A phenylalanine exposed on a helix, with a histidine beside it and tyrosines nearby, marked the binding site on the bacterial protein Regulator of sigma D. Charged side chains flanked this aromatic patch.

Target sequence: MLTKLEQTKQALAGKHKAIDDWLDARQALLVEYMRLAGLTPARTKQRCLPKQEELQHFCDRLVDYVSAGHFEIYHHVVTAFEQASGETLELAKRIYPHIRATTEFALEFNDKYSDADEAQLLLLDDDLNELGPVLEDRFKQEDRLVKALHVVEFLSAQQA

The starting minibinder, 64 residues long, laid a helix and a strand against the site.

Starting sequence: SESESPARISIEIEELNIDPSAGVYRVRVRIRMRGGGSEELEFLQAFLDEFRRLFRVLRRRARR

Co-folded model of the target and the binder:
């Protein structure tokens, strides 16, 4: 028979795993980004065009990440509505334009590069340089929302 | 804190099924509102509309 504390820890453990999986996907995406941008520490600064297979794989990871993030953000918004948390709702409304803009950029990048020809590959460095700051802004906003969720879940568990 | 009020909007995800191997991409949400909140409804609708756009991309990829 589980105590109330143990039941709360089991619920939070499930949330931690989902967040951990999401952050693992972010790390994997960043590793692939750095490889494409020529920022890996194991390589010289001499640039070679990536194989199309590597670029397509990155695009697939990018779309997967923004899709998973959209799902996680939606759950945060739903939770805020159900708990009548005005502060969390206002934060989500402030963050959402950033999420939408960065999703749109990611989908446009995928459209351009998931099956790119040689002419399009010549544009890749410039587009990667634009994508980096876009991803950083998205991660910042996602982190703000994740932090707000943890506070709300903690308070709700104490009231139960 | 003790400032929480009864929910003005109740949202139920009746179906969220994303299975590329089976070709299934479905979202169905029921929204119930207690007065006001048109701004909140528009916000939620924007989220749901983005799922449709994301599902179109994922469906196209699955056909490769």
């Amino acid at each position: 028979m589980l105590t109330k504390l143990e039941q709360t820890k089991q619920a939070l453990a499930g949330k931690h795993k989902a967040i951990d999986d999401w952050l693992d996907a972010r790390q994997a995406l960043l590793v692939e980004y750095m490889r494409l941008a020529g920022l890996t520490p194991a390589r010289t600064k001499q640039r070679c065009l990536p194989k199309q297979e590597e670029l397509q794989h990155f695009c697939d990871r990018l779309v997967d990440y923004v899709s998973a993030g959209h799902f996680e953000i939606y759950h945060h918004v739903v939770t805020a509505f159900e708990q009548a948390s005005g502060e969390t709702l206002e934060l989500a409304k402030r963050i959402y334009p950033h999420i939408r803009a960065t999703t749109e950029f990611a989908l446009e990048f995928n459209d351009k590069y998931s099956d790119a020809d040689e002419a399009q590959l010549l544009l890749l460095d410039d587009d990667l340089n634009e994508l980096g700051p876009v991803l950083e802004d998205r991660f910042k906003q996602e982190d703000r929302l994740v932090k707000a969720l943890h506070v709300v879940e903690f308070l709700s568990a104490q009231q139960a | 804190s003790e400032s929480e009020s009864p929910a003005r909007i109740s949202i139920e995800i009746e179906e969220l099924n994303i299975d590329p191997s089976a070709g299934v991409y479905r979202v169905r949400v029921r929204i119930r509102m207690r007065g006001g909140g048109s701004e909140e409804l528009e916000f939620l609708q924007a989220f749901l509309d983005e799922f449709r756009r994301l599902f179109r991309v994922l469906r196209r990829r699955a056909r490769r």

All structures and outcomes here were computed, with binding judged from modelled interfaces rather than measured. Each variant was built on and compared with the incumbent, the best design so far.

## Variant 1: F47V

F47V left predicted affinity about level and was not kept. On the binder helix, phenylalanine had rested against target H70 and Y74. Valine retained both and reached target Y96, though a backbone hydrogen bond to H70 disappeared. The ring seemed dispensable.

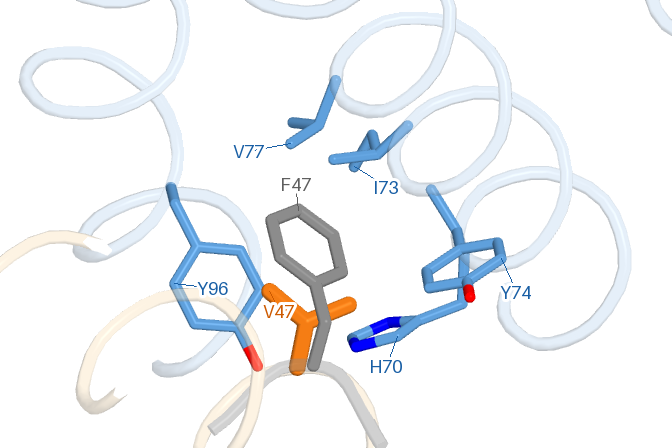
F47V, with the old side chain gray, the new one orange, and target residues including H70, Y74 and Y96 blue. Only one of the repeated predictions is pictured each time, with dashes for its possible hydrogen bonds; only those that persist from model to model count as bonds in the text.

## Variant 2: A46S+E50M+R53K

Predicted affinity rose with A46S+E50M+R53K, which became the incumbent. Along the binder helix, S46 added hydrogen bonding to target R100. M50 gave up glutamate's salt bridge to that arginine and lay against target H70, R100, T103 and E104, while K53 paired with E104. Methionine plausibly suited the hydrocarbon portions of these polar residues, but no substitution was tested alone.

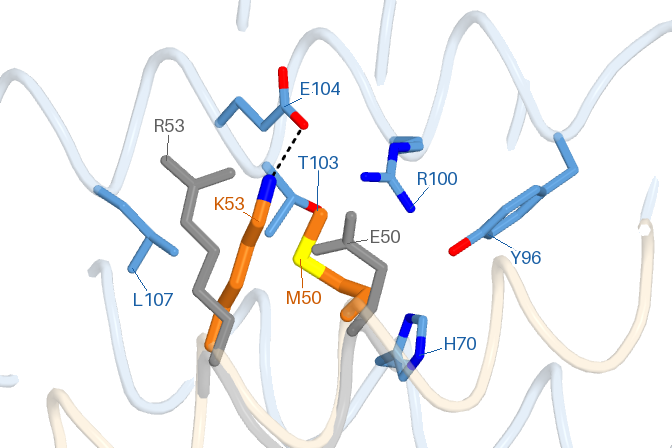
E50M and R53K beside target H70, R100, T103 and E104.

## Variant 3: P6R

P6R ranked about the same, and the incumbent stayed. Neither proline nor arginine made a lasting target contact from this binder loop.

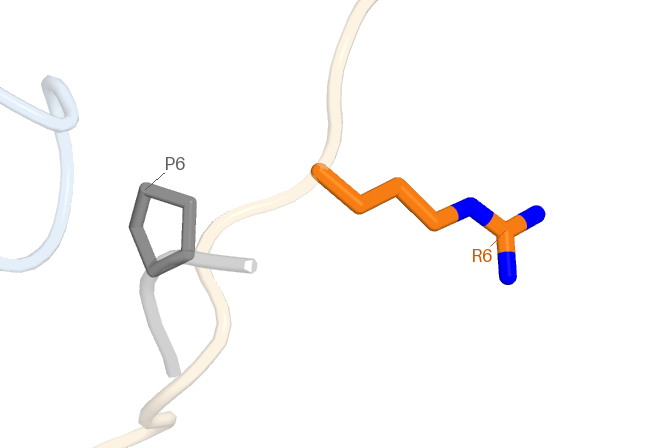
P6R, with the old binder overlaid on the new pose and no target residue near enough to draw.

## Variant 4: V29M+F43D

V29M+F43D scored below the incumbent. Binder F43 had nestled among target V77, F81, A92, K93 and Y96; aspartate held none of them, and the pose moved. Position 29, on the binder's second strand, only grazed the target either way, so replacing a well-packed ring with a small charge was the likelier cause.

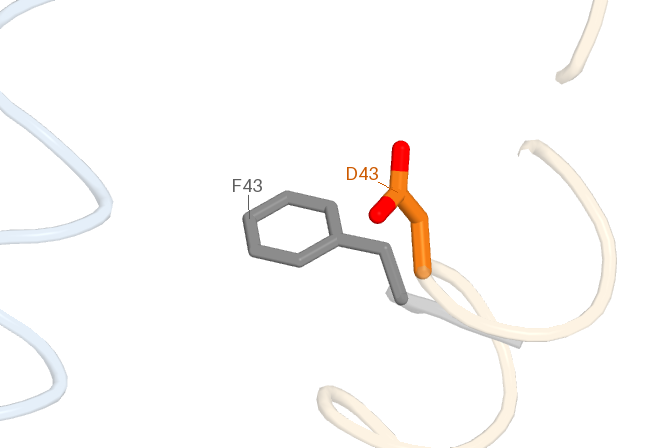
F43D, with the old binder overlaid on the new pose and no target residue within drawing range.

## Variant 5: F51M

F51M increased predicted affinity and was carried forward. The binder's phenylalanine had touched target H70, F71 and Y74, whereas methionine touched only F71. Meanwhile, binder I11 reached target H75 and binder L54 reached target F71. A flexible side chain may have let its neighbours settle better around the aromatic patch.

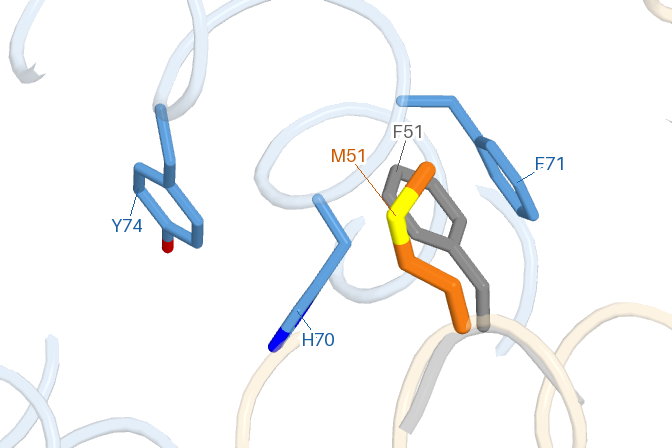
F51M against target H70, F71 and Y74.

## Variant 6: L16G+S46N+R64P

Predicted affinity fell sharply with L16G+S46N+R64P. In the incumbent, L16 had covered target F71, S46 had hydrogen-bonded to target R100, and R64 had paired with target D60. The variant could not be placed reliably, so its contacts were unknown. Glycine may have both removed packing and loosened the first strand.

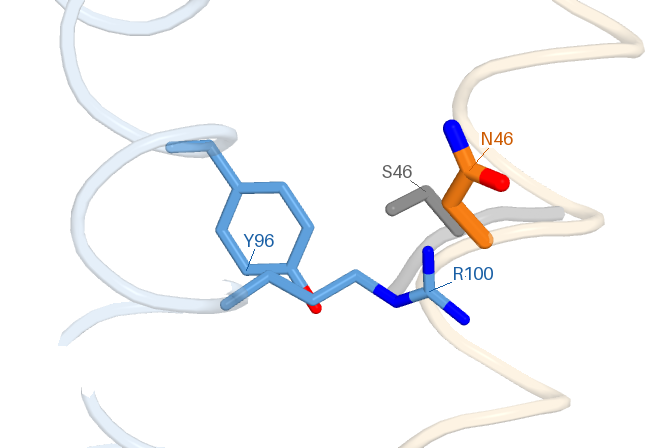
S46N near target Y96 and R100.

## Variant 7: L16M+E40R+R61K

L16M+E40R+R61K ranked far worse and gave no trustworthy pose. It altered the binder's L16 contact with target F71, reversed a charge paired with target K93, and replaced an arginine bridging target D60 and D64. Any of these could have contributed.

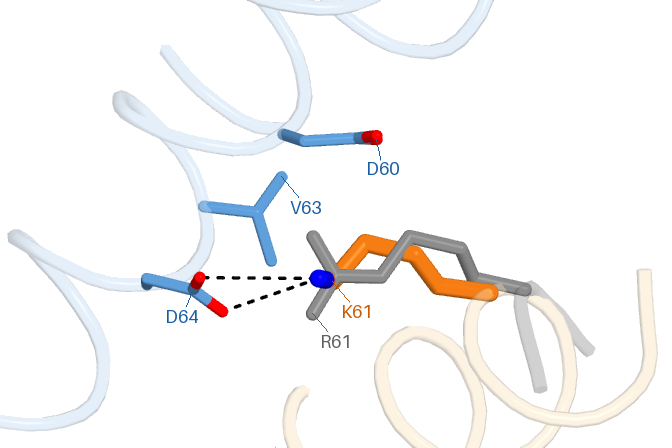
R61K near target D60, V63 and D64.

## Variant 8: V27L+L54V

V27L+L54V was predicted to bind better and became the incumbent. On the binder's second strand, leucine pressed against target F71, which valine had only brushed. On the helix, the smaller V54 kept target S67 and F71 but released H70, T103 and L107. Binder R8 also gained a salt bridge to target E82. Redistributing bulk around target F71 probably improved the fit.

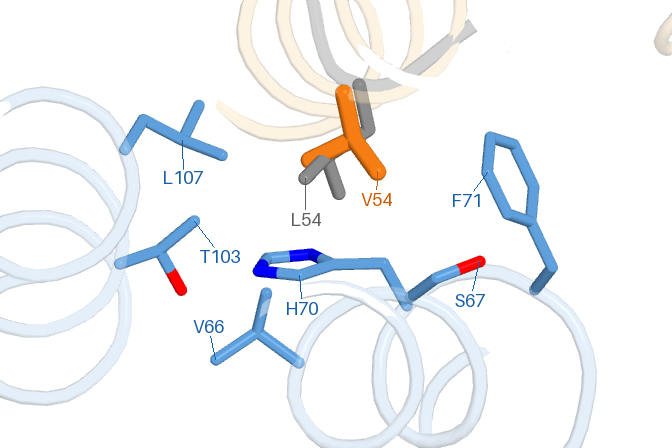
L54V among target S67, H70, F71, T103 and L107.

## Variant 9: E40D+F43Y

With E40D+F43Y, predicted affinity decreased steeply. The binder's shorter D40 lost the salt bridge to target K93, while Y43 kept target K93 and Y96 but lost V78. The binder shifted, separating its L27 from target F71. Either substitution could have been responsible.

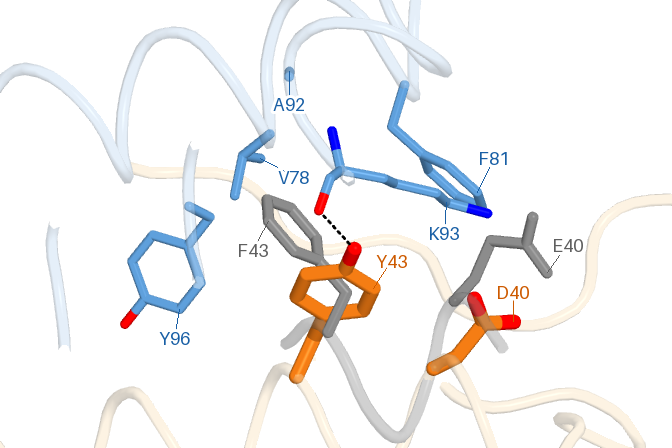
F43Y and E40D near target V78, F81, K93 and Y96.

## Variant 10: I31V+F43Y

I31V+F43Y scored far below the incumbent. Binder strand position 31 had no stable target contact before or after. Y43 again lost target V78 as the pose moved, and the repetition suggested that tyrosine's added hydroxyl fitted poorly in this background.

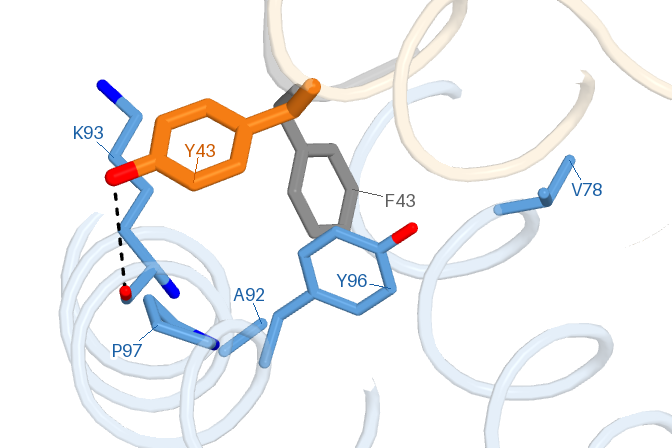
F43Y near target V78, A92, K93 and Y96.

## Variant 11: M50I+M51F+V54I

M50I+M51F+V54I was predicted to bind worse. Binder I50 kept methionine's partners, and F51 regained target H70 and Y74. Binder I54 exchanged target F71 for H70 and T103, and binder L27 also left F71. Stiffer or bulkier side chains may have crowded the patch, consistent with variant 5.

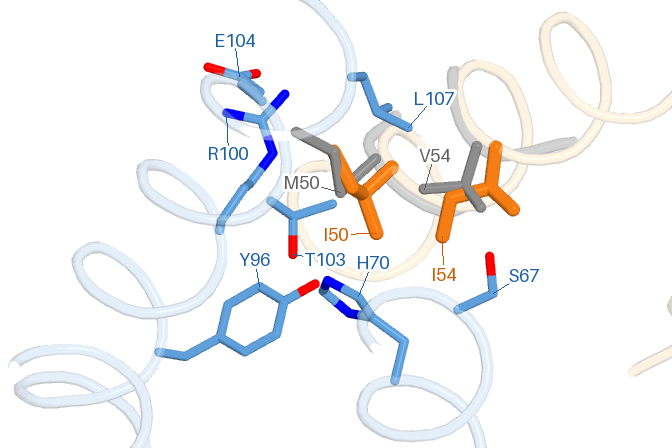
M50I and V54I beside target S67, H70, R100 and T103.

## Variant 12: L27M+E39R+R64S

A large fall in predicted affinity followed L27M+E39R+R64S. Binder M27 only skimmed target F71, R39 forfeited the salt bridge to target K93, and terminal S64 let go of target Q56 and D60. With an interaction weakened at every position, the blame could not be apportioned.

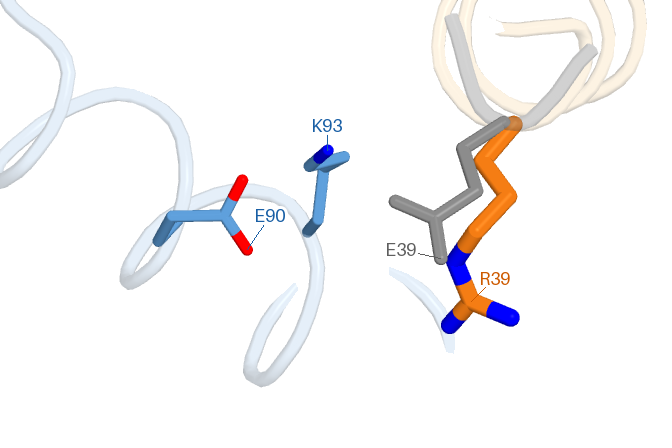
E39R near target E90 and K93.

## Variant 13: I9S+I11E+F47R

I9S+I11E+F47R ranked far worse, with no dependable placement of the binder. Previously, its I9 had lightly touched the target, I11 had covered target H75 and V78, and F47 had met target Y74, H75 and Y96. Polar and charged groups are costly to bury, which probably made them unsuitable here.

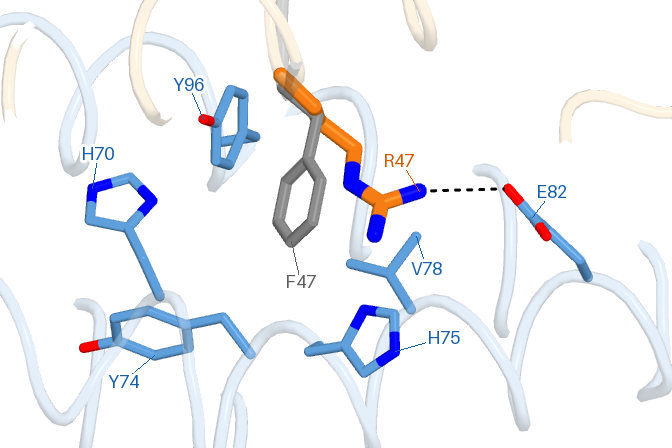
F47R near target Y74, H75, V78 and Y96.

## Variant 14: F43Y+F47V

F43Y+F47V scored above the incumbent and replaced it. This time binder Y43 held target V78 as well as K93 and Y96. Binder V47, one helical turn away, kept target Y96 but released Y74 and H75. Since F47V had been neutral in the starting design and both earlier F43Y variants had fared badly, the substitutions appeared coupled: valine perhaps made room for tyrosine to settle.

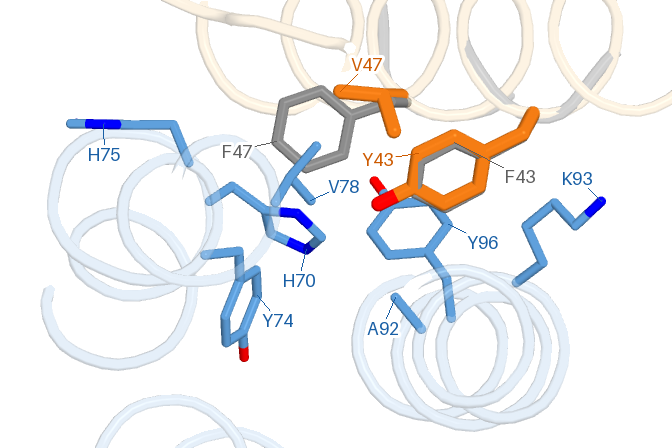
F43Y and F47V among target Y74, H75, V78, K93 and Y96.

## Variant 15: I13V+E40D

Predicted affinity was essentially unchanged by I13V+E40D, which was not retained. Binder V13 still reached target F71 from the first strand, and D40 still paired with target K93, although binder E39 lost its own bridge. Aspartate at position 40 was thus tolerable in this setting.

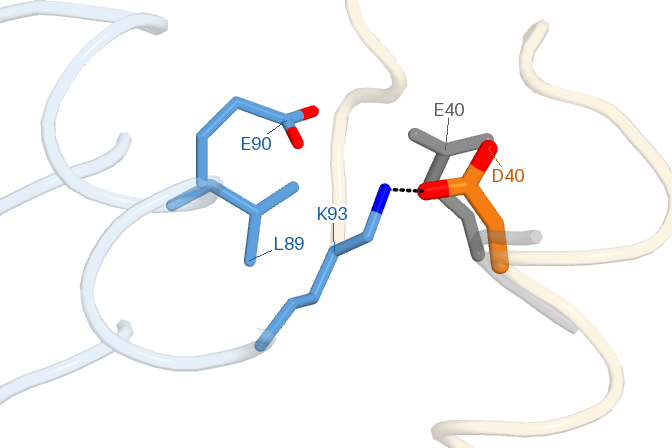
E40D near target L89, E90 and K93.

## Variant 16: G36P+E39D

G36P+E39D was predicted to bind far worse. Binder loop position 36 made no persistent target contact in either form, while D39 lost the salt bridge to target K93. The pose changed, pulling binder I9 and I11 off target V78 and H75, respectively. The shorter acid, a loop constrained by proline, or both may have been at fault.

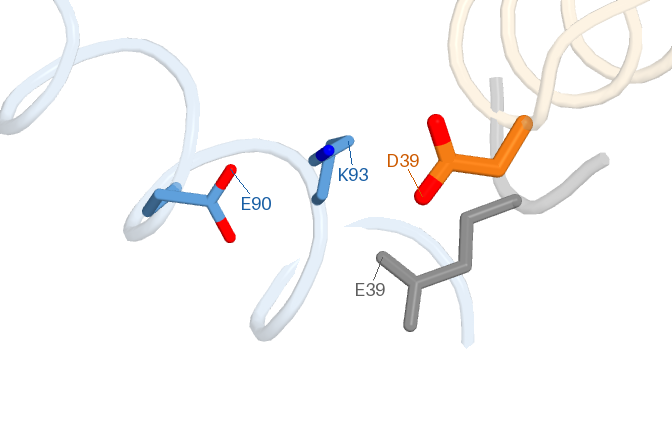
E39D near target E90 and K93.

## The resulting design

Variant 14 was the overall best, ranking far better than the start with a confidently predicted interface. It carried V27L+F43Y+A46S+F47V+E50M+F51M+R53K+L54V.

Final sequence: SESESPARISIEIEELNIDPSAGVYRLRVRIRMRGGGSEELEYLQSVLDMMRKVFRVLRRRARR

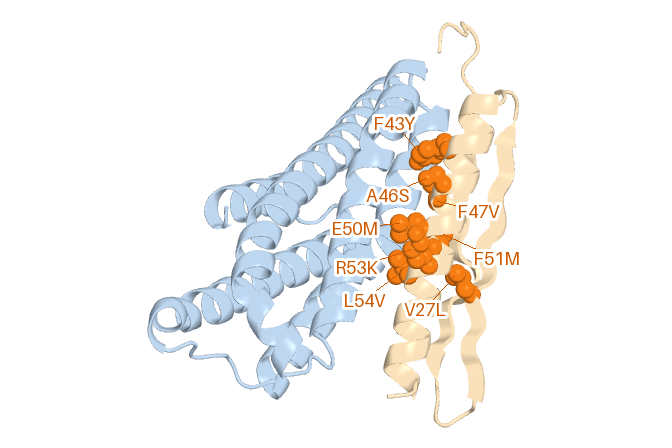
The final complex, with the target pale blue, the binder pale orange, and side chains that differ from the start as orange spheres.

The predictions favored surrounding target F71 with nonaromatic, hydrophobic side chains: binder I13, L16, L27, M51 and V54. Binder I9 and I11 extended that surface over target V78. Beside target Y96, they favored an aromatic residue at binder position 43, with tyrosine succeeding only alongside the small V47. Around target R100 and E104, the preferred combination was a hydrogen-bonding S46, a flexible M50 and a positive K53.

Toward the ends of the binder helix, the predictions favored complementary charges: acids at 39 and 40 for target K93, and arginines at 60, 61 and 64 for the target's aspartates. They disfavored variants that reversed those acids' charge, restored bulk at binder positions 51 and 54, or replaced the hydrophobic contacts at 9, 11, 16, 43 and 47 with glycine, serine or charged residues.